The target was a helix-turn-helix domain-containing protein from Clostridium.

Target sequence: MRILNIVENARKRLKLTQKNLAIKCRTRQSYISEIENYKRIPSKRLLLKLSKNLDLCPILIMQECLCRDCKIKEGCGIGKIIAKK

Starting binder sequence: SDSEIERLVRRIMNGADLDLSPEERMTVLNFSKNIYKRAIMKGMSEAEAISSVRRVVLAVEERSMRLLMNVVMDVA

This is the structural model for those sequences.
């Protein structure tokens, strides 16, 4: 079973096309596609726009983008480790 | 090389009191290796990449989301 990139998963949950998300982030659709396919790391500016438009923590986005094989399940990211009481 | 980076990160992690499960240690290890690689890809020196890893490990040790976010933004 294939697990979608968290950016792609969040985008689809909001029923946005890659083009719709690109417009919201004021970037190119190809950049969104490259991020979702692990071909590109978002710049600081795009990272923050993705975080805002998808309601995702920037740390989770970066963790996902930096490692194709690091499957981030709900509650399994480095942010959760830090947030433990 | 990946194995050299992993050895370096493990040495840094072993020097800290992280109080992590084996699964959590693997999560921090993999994240830290990737922070190192990203720092290098951005043109940071090896010393700066090592410092970034030490900051990740410190953020975990202190449970500081603010420190972790600062490192992430520096390498984004």
């Amino acid at each position: 079973m294939r697990i979608l990139n968290i950016v792609e998963n969040a985008r689809k949950r909001l029923k946005l096309t890659q083009k719709n998300l690109a417009i919201k982030c004021r970037t190119r659709q190809s950049y969104i596609s490259e991020i979702e396919n692990y071909k590109r790391i978002p710049s600081k500016r795009l990272l923050l726009k993705l975080s805002k438009n998808l309601d995702l923590c920037p740390i989770l986005i970066m963790q996902e983008c930096l490692c194709r094989d690091c499957k981030i399940k709900e509650g399994c990211g480095i942010g959760k480790i830090i947030a433990k009481k | 090389s990946d194995s050299e980076i992993e050895r370096l990160v493990r040495r840094i992690m072993n020097g800290a009191d992280l109080d992590l499960s084996p699964e959590e240690r693997m999560t921090v290890l993999n994240f830290s290796k990737n922070i190192y690689k990203r720092a290098i890809m951005k043109g940071m020196s090896e010393a700066e990449a090592i410092s970034s890893v030490r900051r990740v490990v410190l953020a975990v040790e202190e449970r500081s989301m603010r420190l972790l976010m600062n490192v992430v933004m520096d390498v984004a």

Nothing was measured experimentally; all structures and binding effects are computational predictions.

## Round 1

The starting binder received p.Asn34Ala/p.Met41Ser. Asn34, in helix 2, had rested against target Leu66, while Met41 had no persistent target contact. With these substitutions, the predicted hold on the target was essentially unchanged, and the starting design remained the parent. Ala34 still met Leu66, suggesting that this contact did not need an amide. Ser41 made no lasting contact, and binder Arg63 lost its hydrogen bond to the backbone of target Ile81.

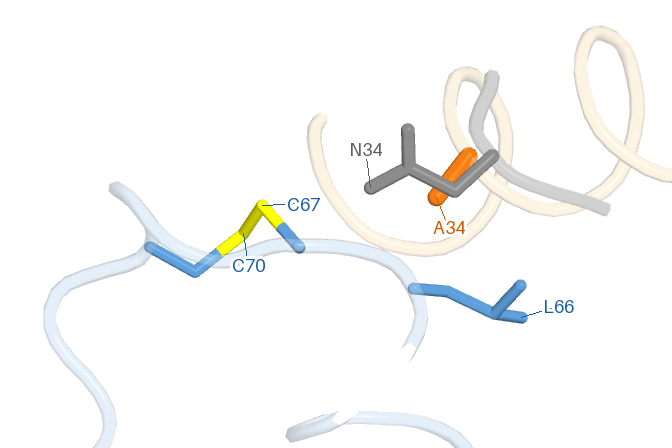
Close-up of p.Asn34Ala with target Leu66, Cys67 and Cys70, showing the old side chain in gray, the new one in orange and target residues in blue. Dashes in these pictures mark polar contacts in a single prediction; the text counts only contacts that most of the models share.

## Round 2

In p.Leu8Met/p.Val60Leu/p.Val75Ile, Val60 of helix 3 had contacted target Ile82, Val75 of helix 4 had grazed target Met62, and Leu8 had no regular partner on the target. The predicted binding verdict was favorable, and this variant became the parent. Leu60 reached Ile78 as well as Ile82, and Ile75 settled against Met62; Met8 stayed off the interface. The slightly larger aliphatic side chains probably covered more hydrophobic surface, offsetting contacts lost by binder Thr27 and Arg63, although no substitution was tested alone.

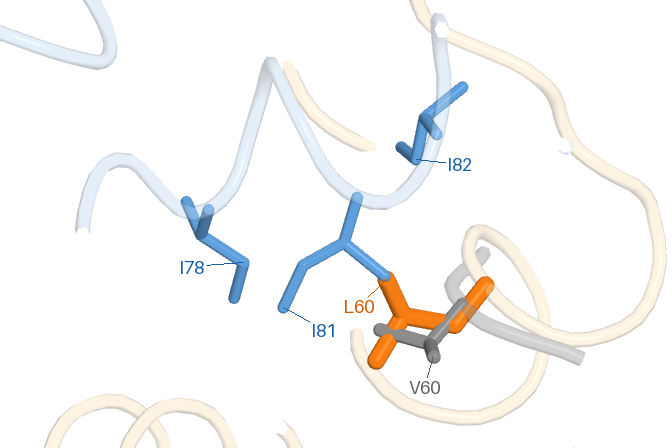
Close-up of p.Val60Leu with target Ile78, Ile81 and Ile82.

## Round 3

This round tested p.Asp19Ser/p.Val72Pro/p.Ile75Phe. In helix 4, Val72 had lain against target Ile59 and Met62, and Ile75 against Met62; loop residue Asp19 had no stable contact. When these were introduced into the parent, predicted binding was greatly weakened. The complex could not be modelled reliably. Proline lacks the backbone NH needed for helical hydrogen bonding and may have distorted helix 4, while Phe75 may have added crowding.

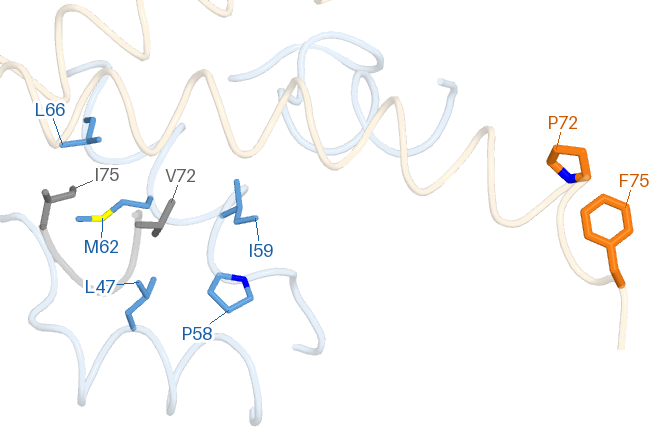
Close-up of p.Val72Pro/p.Ile75Phe, laid onto the parent's pose, with target Leu47, Pro58, Ile59, Met62 and Leu66.

## Round 4

The substitutions were p.Arg63Leu/p.Met69Ser/p.Val72Tyr. Loop residue Arg63 had touched target Lys85, Met69 had covered target Pro58 and Ile59, and Val72 had met Ile59 and Met62. With these included, the binder was predicted to underperform the parent by far. Its placement was uncertain. Serine would remove nonpolar cover from helix 4, and tyrosine may have been too large for the space valine filled.

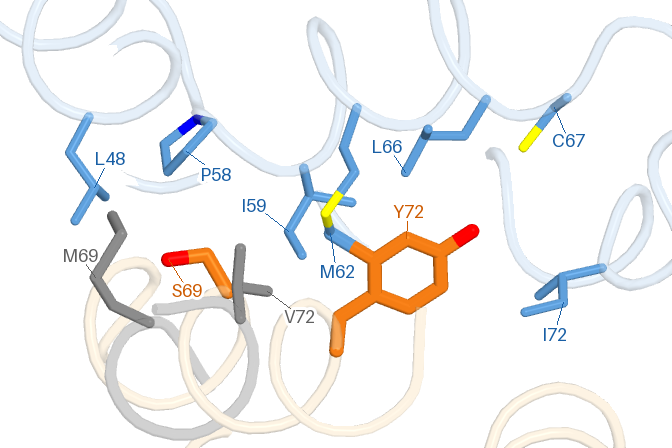
Close-up of p.Val72Tyr/p.Met69Ser with target Leu48, Pro58, Ile59, Met62, Leu66, Cys67 and Ile72.

## Round 5

Next came p.Asn34Val/p.Arg63Glu/p.Met73Phe. Asn34 had adjoined target Leu66, Arg63 had adjoined target Lys85, and Met73 had nestled among target Lys44, Leu47, Leu48 and Pro58. The main finding was a sharply weaker predicted interaction. No dependable binding geometry emerged. A rigid ring may have fitted poorly where flexible methionine had sat, and β-branched valine is not ideal in a helix.

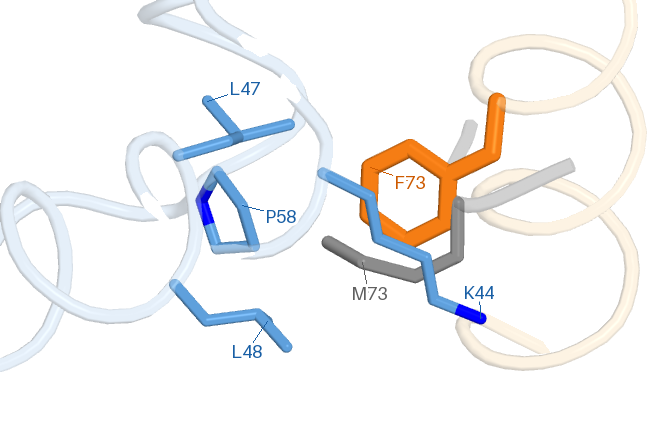
Close-up of p.Met73Phe with target Lys44, Leu47, Leu48 and Pro58.

## Round 6

In p.Val28Ala/p.Leu68Phe, Val28 of helix 2 had only brushed target Ile78 and Ile81, whereas Leu68 of helix 4 had sat among target Ile59, Ile78 and Ile82. Given this pair, expected binding was greatly diminished. The model gave no trustworthy arrangement. Phenylalanine may have fitted the isoleucine cluster poorly, while alanine removed nonpolar bulk beside it.

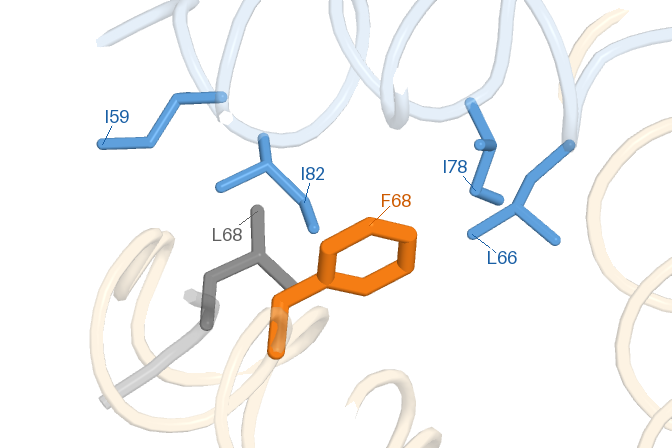
Close-up of p.Leu68Phe with target Ile59, Leu66, Ile78 and Ile82.

## Round 7

The parent received p.Asp19Glu/p.Glu24Arg/p.Val28Glu. Glu24, in helix 2, had contacted target Ile81, Val28 had skimmed Ile78 and Ile81, and Asp19 had no lasting partner. With these changes, the predicted hold loosened greatly. Glu19 formed a salt bridge with target Lys85, but Arg24, still touching Ile81, brought positive charge next to target Lys84, and Glu28 lay against Ile78. Repulsion and a carboxylate on hydrophobic surface probably outweighed the new ion pair.

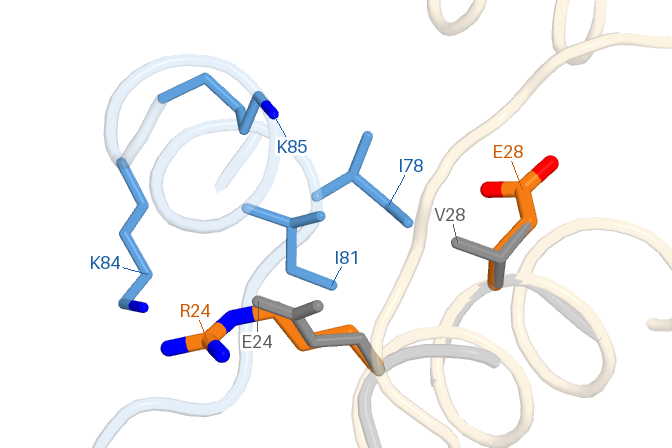
Close-up of p.Glu24Arg/p.Val28Glu with target Ile78, Ile81, Lys84 and Lys85.

## Round 8

This round combined p.Met26Gln/p.Asn34Ala/p.Leu58Lys. Only Asn34 had a consistent target contact, with Leu66; Met26 belonged to helix 2 and Leu58 to helix 3. The computed verdict on binding was favorable, and the variant replaced the parent. Ala34 kept the Leu66 contact, and neither Gln26 nor Lys58 engaged the target. Binder Met65 gained target Cys76, while binder Thr27 lost target Ile81. Alanine's helix preference or a more polar exterior may have helped, but p.Asn34Ala had been part of a neutral pair in round 1, so the cause remained unclear.

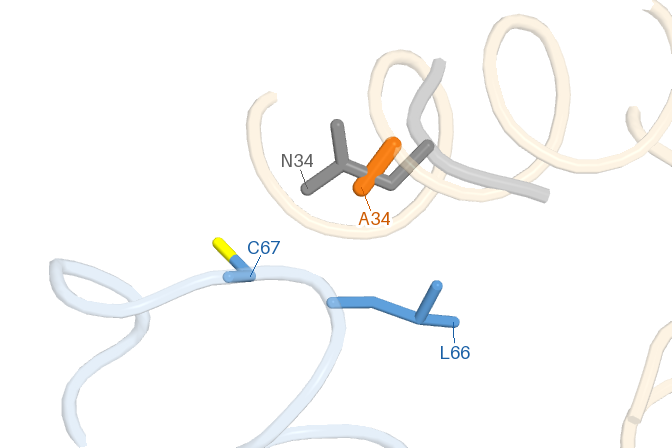
Close-up of p.Asn34Ala with target Leu66 and Cys67.

## Round 9

The substitutions were p.Glu24Leu/p.Met65Phe/p.Leu68Phe. In the new parent, Glu24 had touched target Ile81 and formed a salt bridge with Lys84. In helix 4, Met65 had contacted target Ile59, Cys76 and Gly79, and Leu68 the isoleucine cluster. Once the three were introduced, predicted binding was much weaker.

Leu24 touched target Gly77 and Ile81 but could not form the salt bridge. Phe65 met Pro58 and Ile59, leaving Cys76 and Gly79, while Phe68 kept leucine's partners. Other contacts shifted too, including the loss of those between binder Arg38 and target Leu66 and between binder Met73 and target Leu47. The added rings may have pushed the helices out of their close fit.

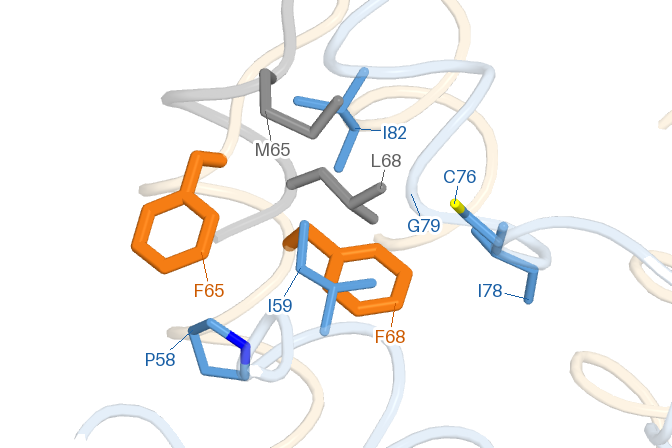
Close-up of p.Met65Phe/p.Leu68Phe with target Pro58, Ile59, Cys76, Ile78, Gly79 and Ile82.

## Round 10

In p.Arg63Asp/p.Ser64Val/p.Leu68Met, Arg63 had touched target Lys85 and hydrogen-bonded to its backbone, neighboring Ser64 had grazed target Ile82, and Leu68 had met Ile59, Ile78 and Ile82. Carrying this set, the binder was expected to fall far behind the parent. Asp63 stayed against Lys85 without the hydrogen bond, Val64 made no regular contact, and Met68 kept the same partners. Binder Met65 lost target Cys76, although binder Thr27 gained Ile78. The missing hydrogen bond or an altered loop before helix 4 may have contributed.

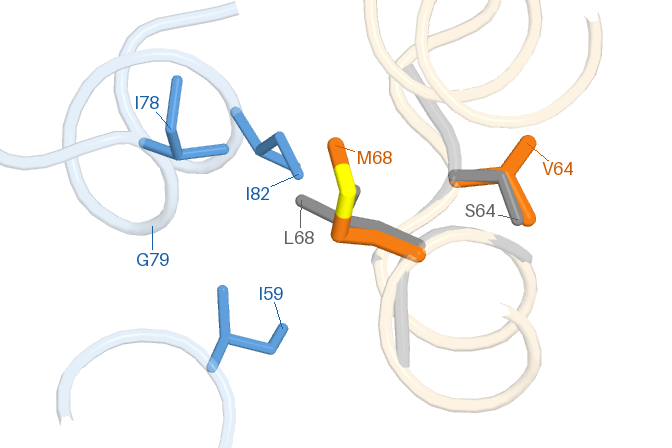
Close-up of p.Leu68Met/p.Ser64Val with target Ile59, Ile78, Gly79 and Ile82.

## Round 11

This round tested p.Ala34Asn/p.Asp74Asn. Ala34 had rested on target Leu66, and Asp74, in helix 4, had no persistent contact. The upshot was a weaker predicted interaction, and the pair was dropped. Asn34 still met Leu66, and Asn74 stayed off the interface. The shifts of round 8 reversed, as binder Met65 lost target Cys76 and binder Thr27 regained Ile81. This was consistent with a preference for alanine at position 34, though removing the charge of Asp74 could also have mattered.

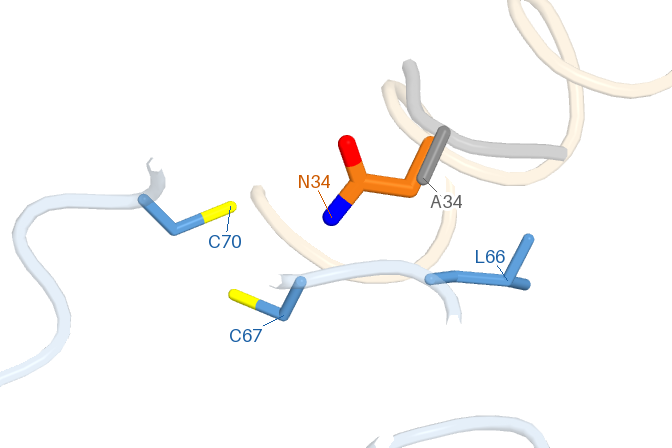
Close-up of p.Ala34Asn with target Leu66, Cys67 and Cys70.

## Round 12

Next came p.Ala59Lys/p.Arg63Ala/p.Ala76Val. Ala59, in helix 3, had lightly touched target Ile82, Arg63 had hydrogen-bonded to the backbone of target Lys85, and terminal Ala76 had met target Lys44 and Met62. Given these substitutions, the model expected far poorer binding. The binder could not be placed with confidence. Ala63 could not supply arginine's hydrogen bond, and the larger residues at positions 59 and 76 may have crowded the target.

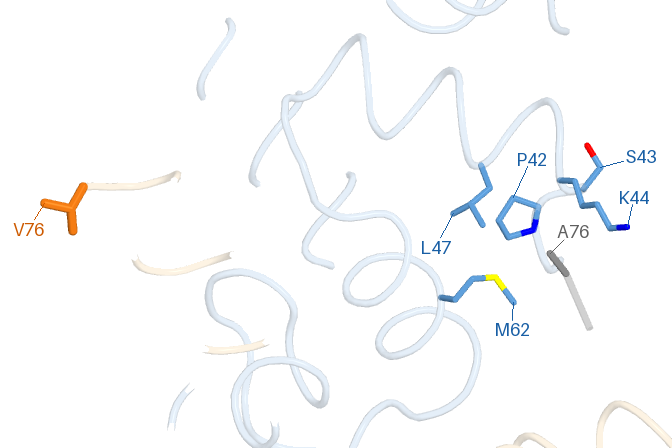
Close-up of p.Ala76Val, laid onto the parent's pose, with target Pro42, Ser43, Lys44, Leu47 and Met62.

## Round 13

Both substitutions in p.Phe31Arg/p.Arg38His fell in helix 2. Phe31 had lain against target Gln63 and Ile78, and Arg38 against target Ile41 and Leu66. With this pair, the modelled hold slackened drastically. No reliable complex was obtained. Arg31 would put a charge where a nonpolar ring had been, and histidine may have lacked the reach of Arg38.

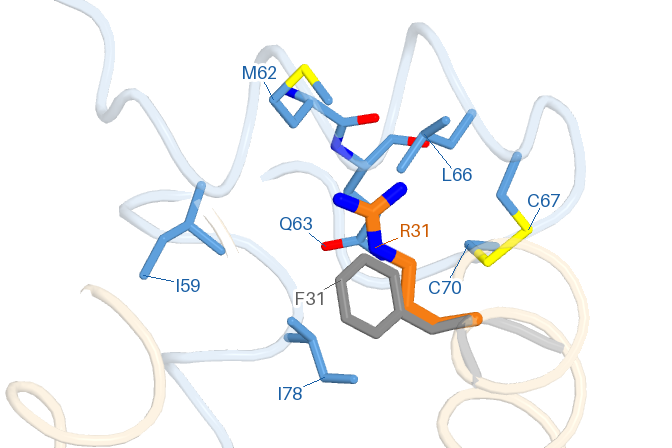
Close-up of p.Phe31Arg, laid onto the parent's pose, with target Ile59, Met62, Gln63, Leu66, Cys67, Cys70 and Ile78.

## Round 14

The parent received p.Asp19Gln/p.Phe31Asp/p.Ala34Ile. Phe31 had contacted target Gln63 and Ile78, Ala34 had contacted Leu66, and Asp19 had no steady partner. The predicted verdict was strongly unfavorable. The binding geometry was unresolved. A short, charged aspartate probably could not replace the ring's cover of Ile78, and isoleucine may have been too bulky beside Leu66.

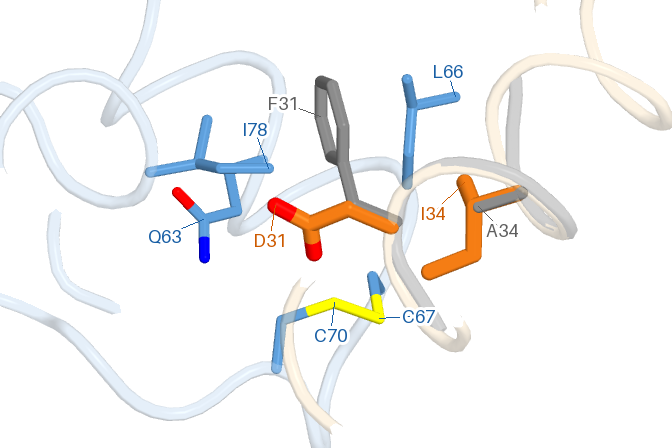
Close-up of p.Phe31Asp/p.Ala34Ile, laid onto the parent's pose, with target Gln63, Leu66, Cys67, Cys70 and Ile78.

## Round 15

In p.Glu6Asp/p.Ser52Leu, neither Glu6 of helix 1 nor Ser52 of helix 3 had a lasting target contact. When the pair was introduced, predicted binding improved, and the variant became the parent. Neither new residue engaged the target. Binder Thr27 gained target Cys70, while binder Arg63 came close to the like charge of target Lys85. These contacts did not clearly explain the gain. Leucine favors helices more than serine does, so an indirect effect on the binder's fold was possible.

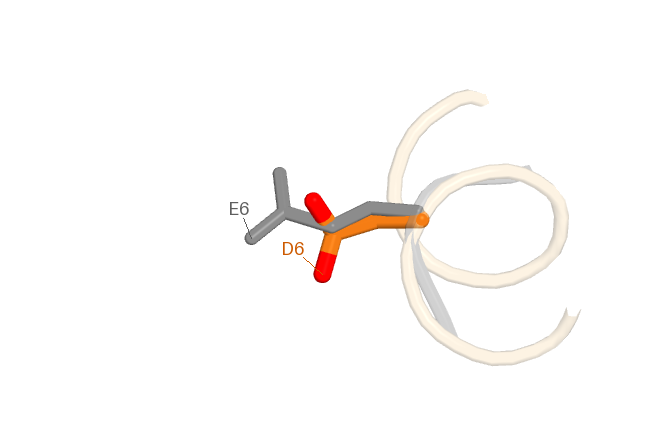
Close-up of p.Glu6Asp, with no target residue near enough to be drawn.

## Round 16

The substitutions were p.Asp19Glu/p.Phe31Met/p.Met73Lys. Phe31 had met target Gln63 and Ile78, Met73 had sat among target Lys44, Leu47, Leu48 and Pro58, and Asp19 had been off the interface. With these present, the binder was predicted to trail the parent widely. No credible docking resulted. Lys73 would bring positive charge into a largely hydrophobic site beside Lys44, and Met31 lacked the ring's flat surface.

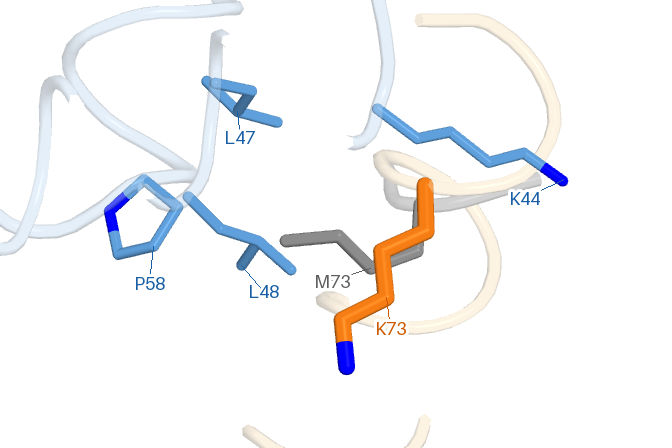
Close-up of p.Met73Lys with target Lys44, Leu47, Leu48 and Pro58.

## Round 17

This round tested p.Leu20Phe/p.Glu24Met/p.Met69Glu. Loop residue Leu20 and Glu24 had both touched target Ile81, Glu24 had paired with target Lys84, and Met69 had covered target Pro58 and Ile59. The key result was a much weaker computed interaction. Phe20 and Met24 still met Ile81, but the salt bridge disappeared, and binder Thr27 lost target Ile72. Glu69 remained against Pro58 and Ile59, where shielding a carboxylate from water was probably costly.

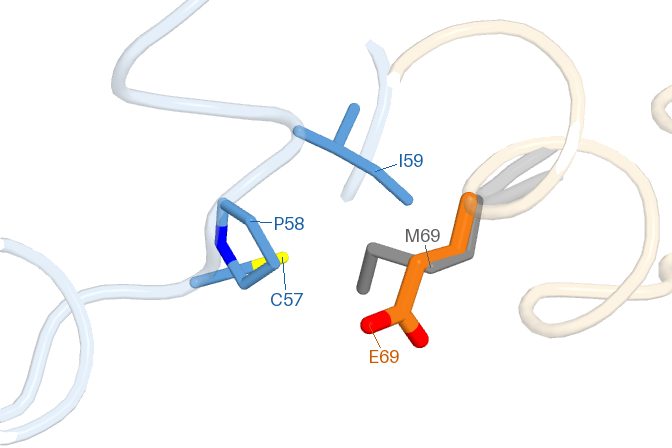
Close-up of p.Met69Glu with target Cys57, Pro58 and Ile59.

## Round 18

In p.Asp19Arg/p.Phe31Leu/p.Ala59Asn, Phe31 had rested on target Gln63 and Ile78, Ala59 had brushed target Ile82, and Asp19 had no stable contact. Given this combination, expected binding was severely diminished. The binder's position was again uncertain. Leucine, though hydrophobic, may not have filled the ring's space, and Arg19 may have been repelled by the target's C-terminal lysines.

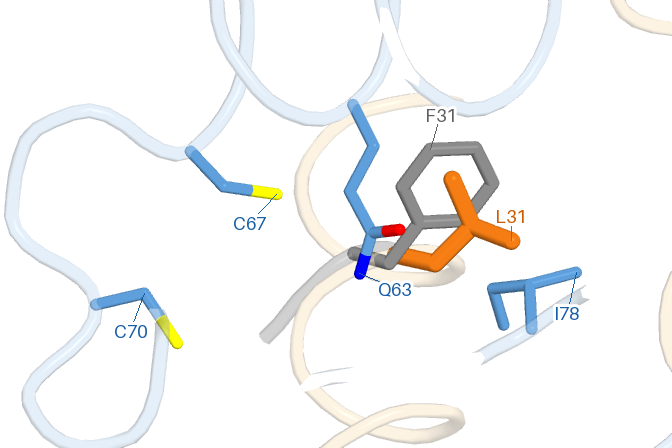
Close-up of p.Phe31Leu with target Gln63, Cys67, Cys70 and Ile78.

## Round 19

The parent received p.Ile35Gln/p.Leu60Glu/p.Val72Phe. Ile35, in helix 2, had grazed target Leu66, Leu60 had contacted target Ile78, Ile81 and Ile82, and Val72 had met Ile59 and Met62. With these substitutions, the predicted hold loosened greatly. No well-defined complex emerged. Glu60 would face isoleucines with a charge, and Phe72, like tyrosine earlier, may have been too large.

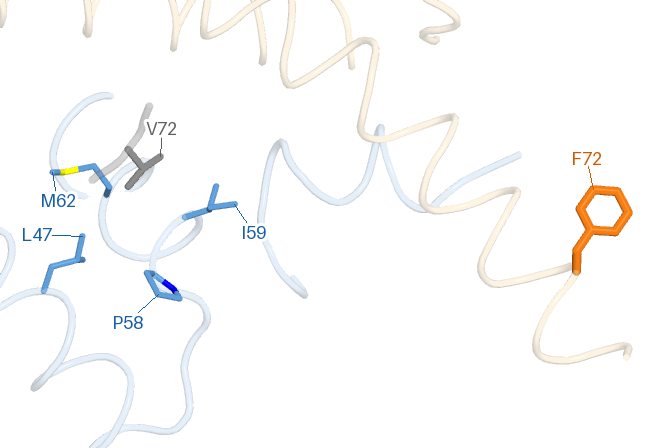
Close-up of p.Val72Phe, laid onto the parent's pose, with target Leu47, Pro58, Ile59 and Met62.

## Final design

The best design was the round 15 variant, carrying p.Glu6Asp/p.Leu8Met/p.Met26Gln/p.Asn34Ala/p.Ser52Leu/p.Leu58Lys/p.Val60Leu/p.Val75Ile. It was predicted to bind far better than the starting design, and its interface was modelled with confidence.

Final sequence: SDSEIDRMVRRIMNGADLDLSPEERQTVLNFSKAIYKRAIMKGMSEAEAISLVRRVVKALEERSMRLLMNVVMDIA

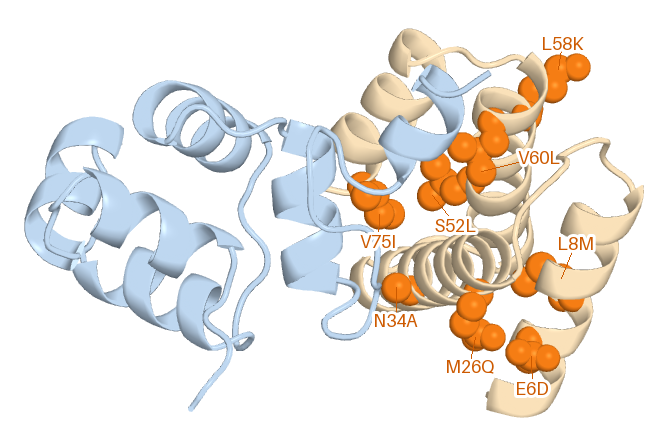
The final complex, with the target in pale blue, the binder in pale orange and side chains differing from the start as orange spheres.

## What the target wants

The predictions favored close-fitting nonpolar side chains, though every preference was inferred from combined substitutions. Binder helix 4 carried much of the interface, with Met65 at target Ile59, Cys76 and Gly79, Leu68 in the isoleucine cluster, Met69 over Pro58 and Ile59, compact Val72 beside Met62, and flexible Met73 at Leu47 and Leu48. In helix 3, Leu60 covered target Ile78, Ile81 and Ile82.

In binder helix 2, the predictions favored aromatic Phe31 against target Gln63 and Ile78, small Ala34 and long Arg38 by Leu66, and acidic Glu24 opposite Lys84. Every variant that replaced binder Arg63 fared much worse, despite that arginine's proximity to target Lys85.

The predictions argued against aromatic rings or proline in helix 4, charges on the hydrophobic face, and positive charge at binder position 24. Greater hydrophobicity alone was not enough; the favored designs combined modest aliphatic enlargement at the interface with substitutions away from it.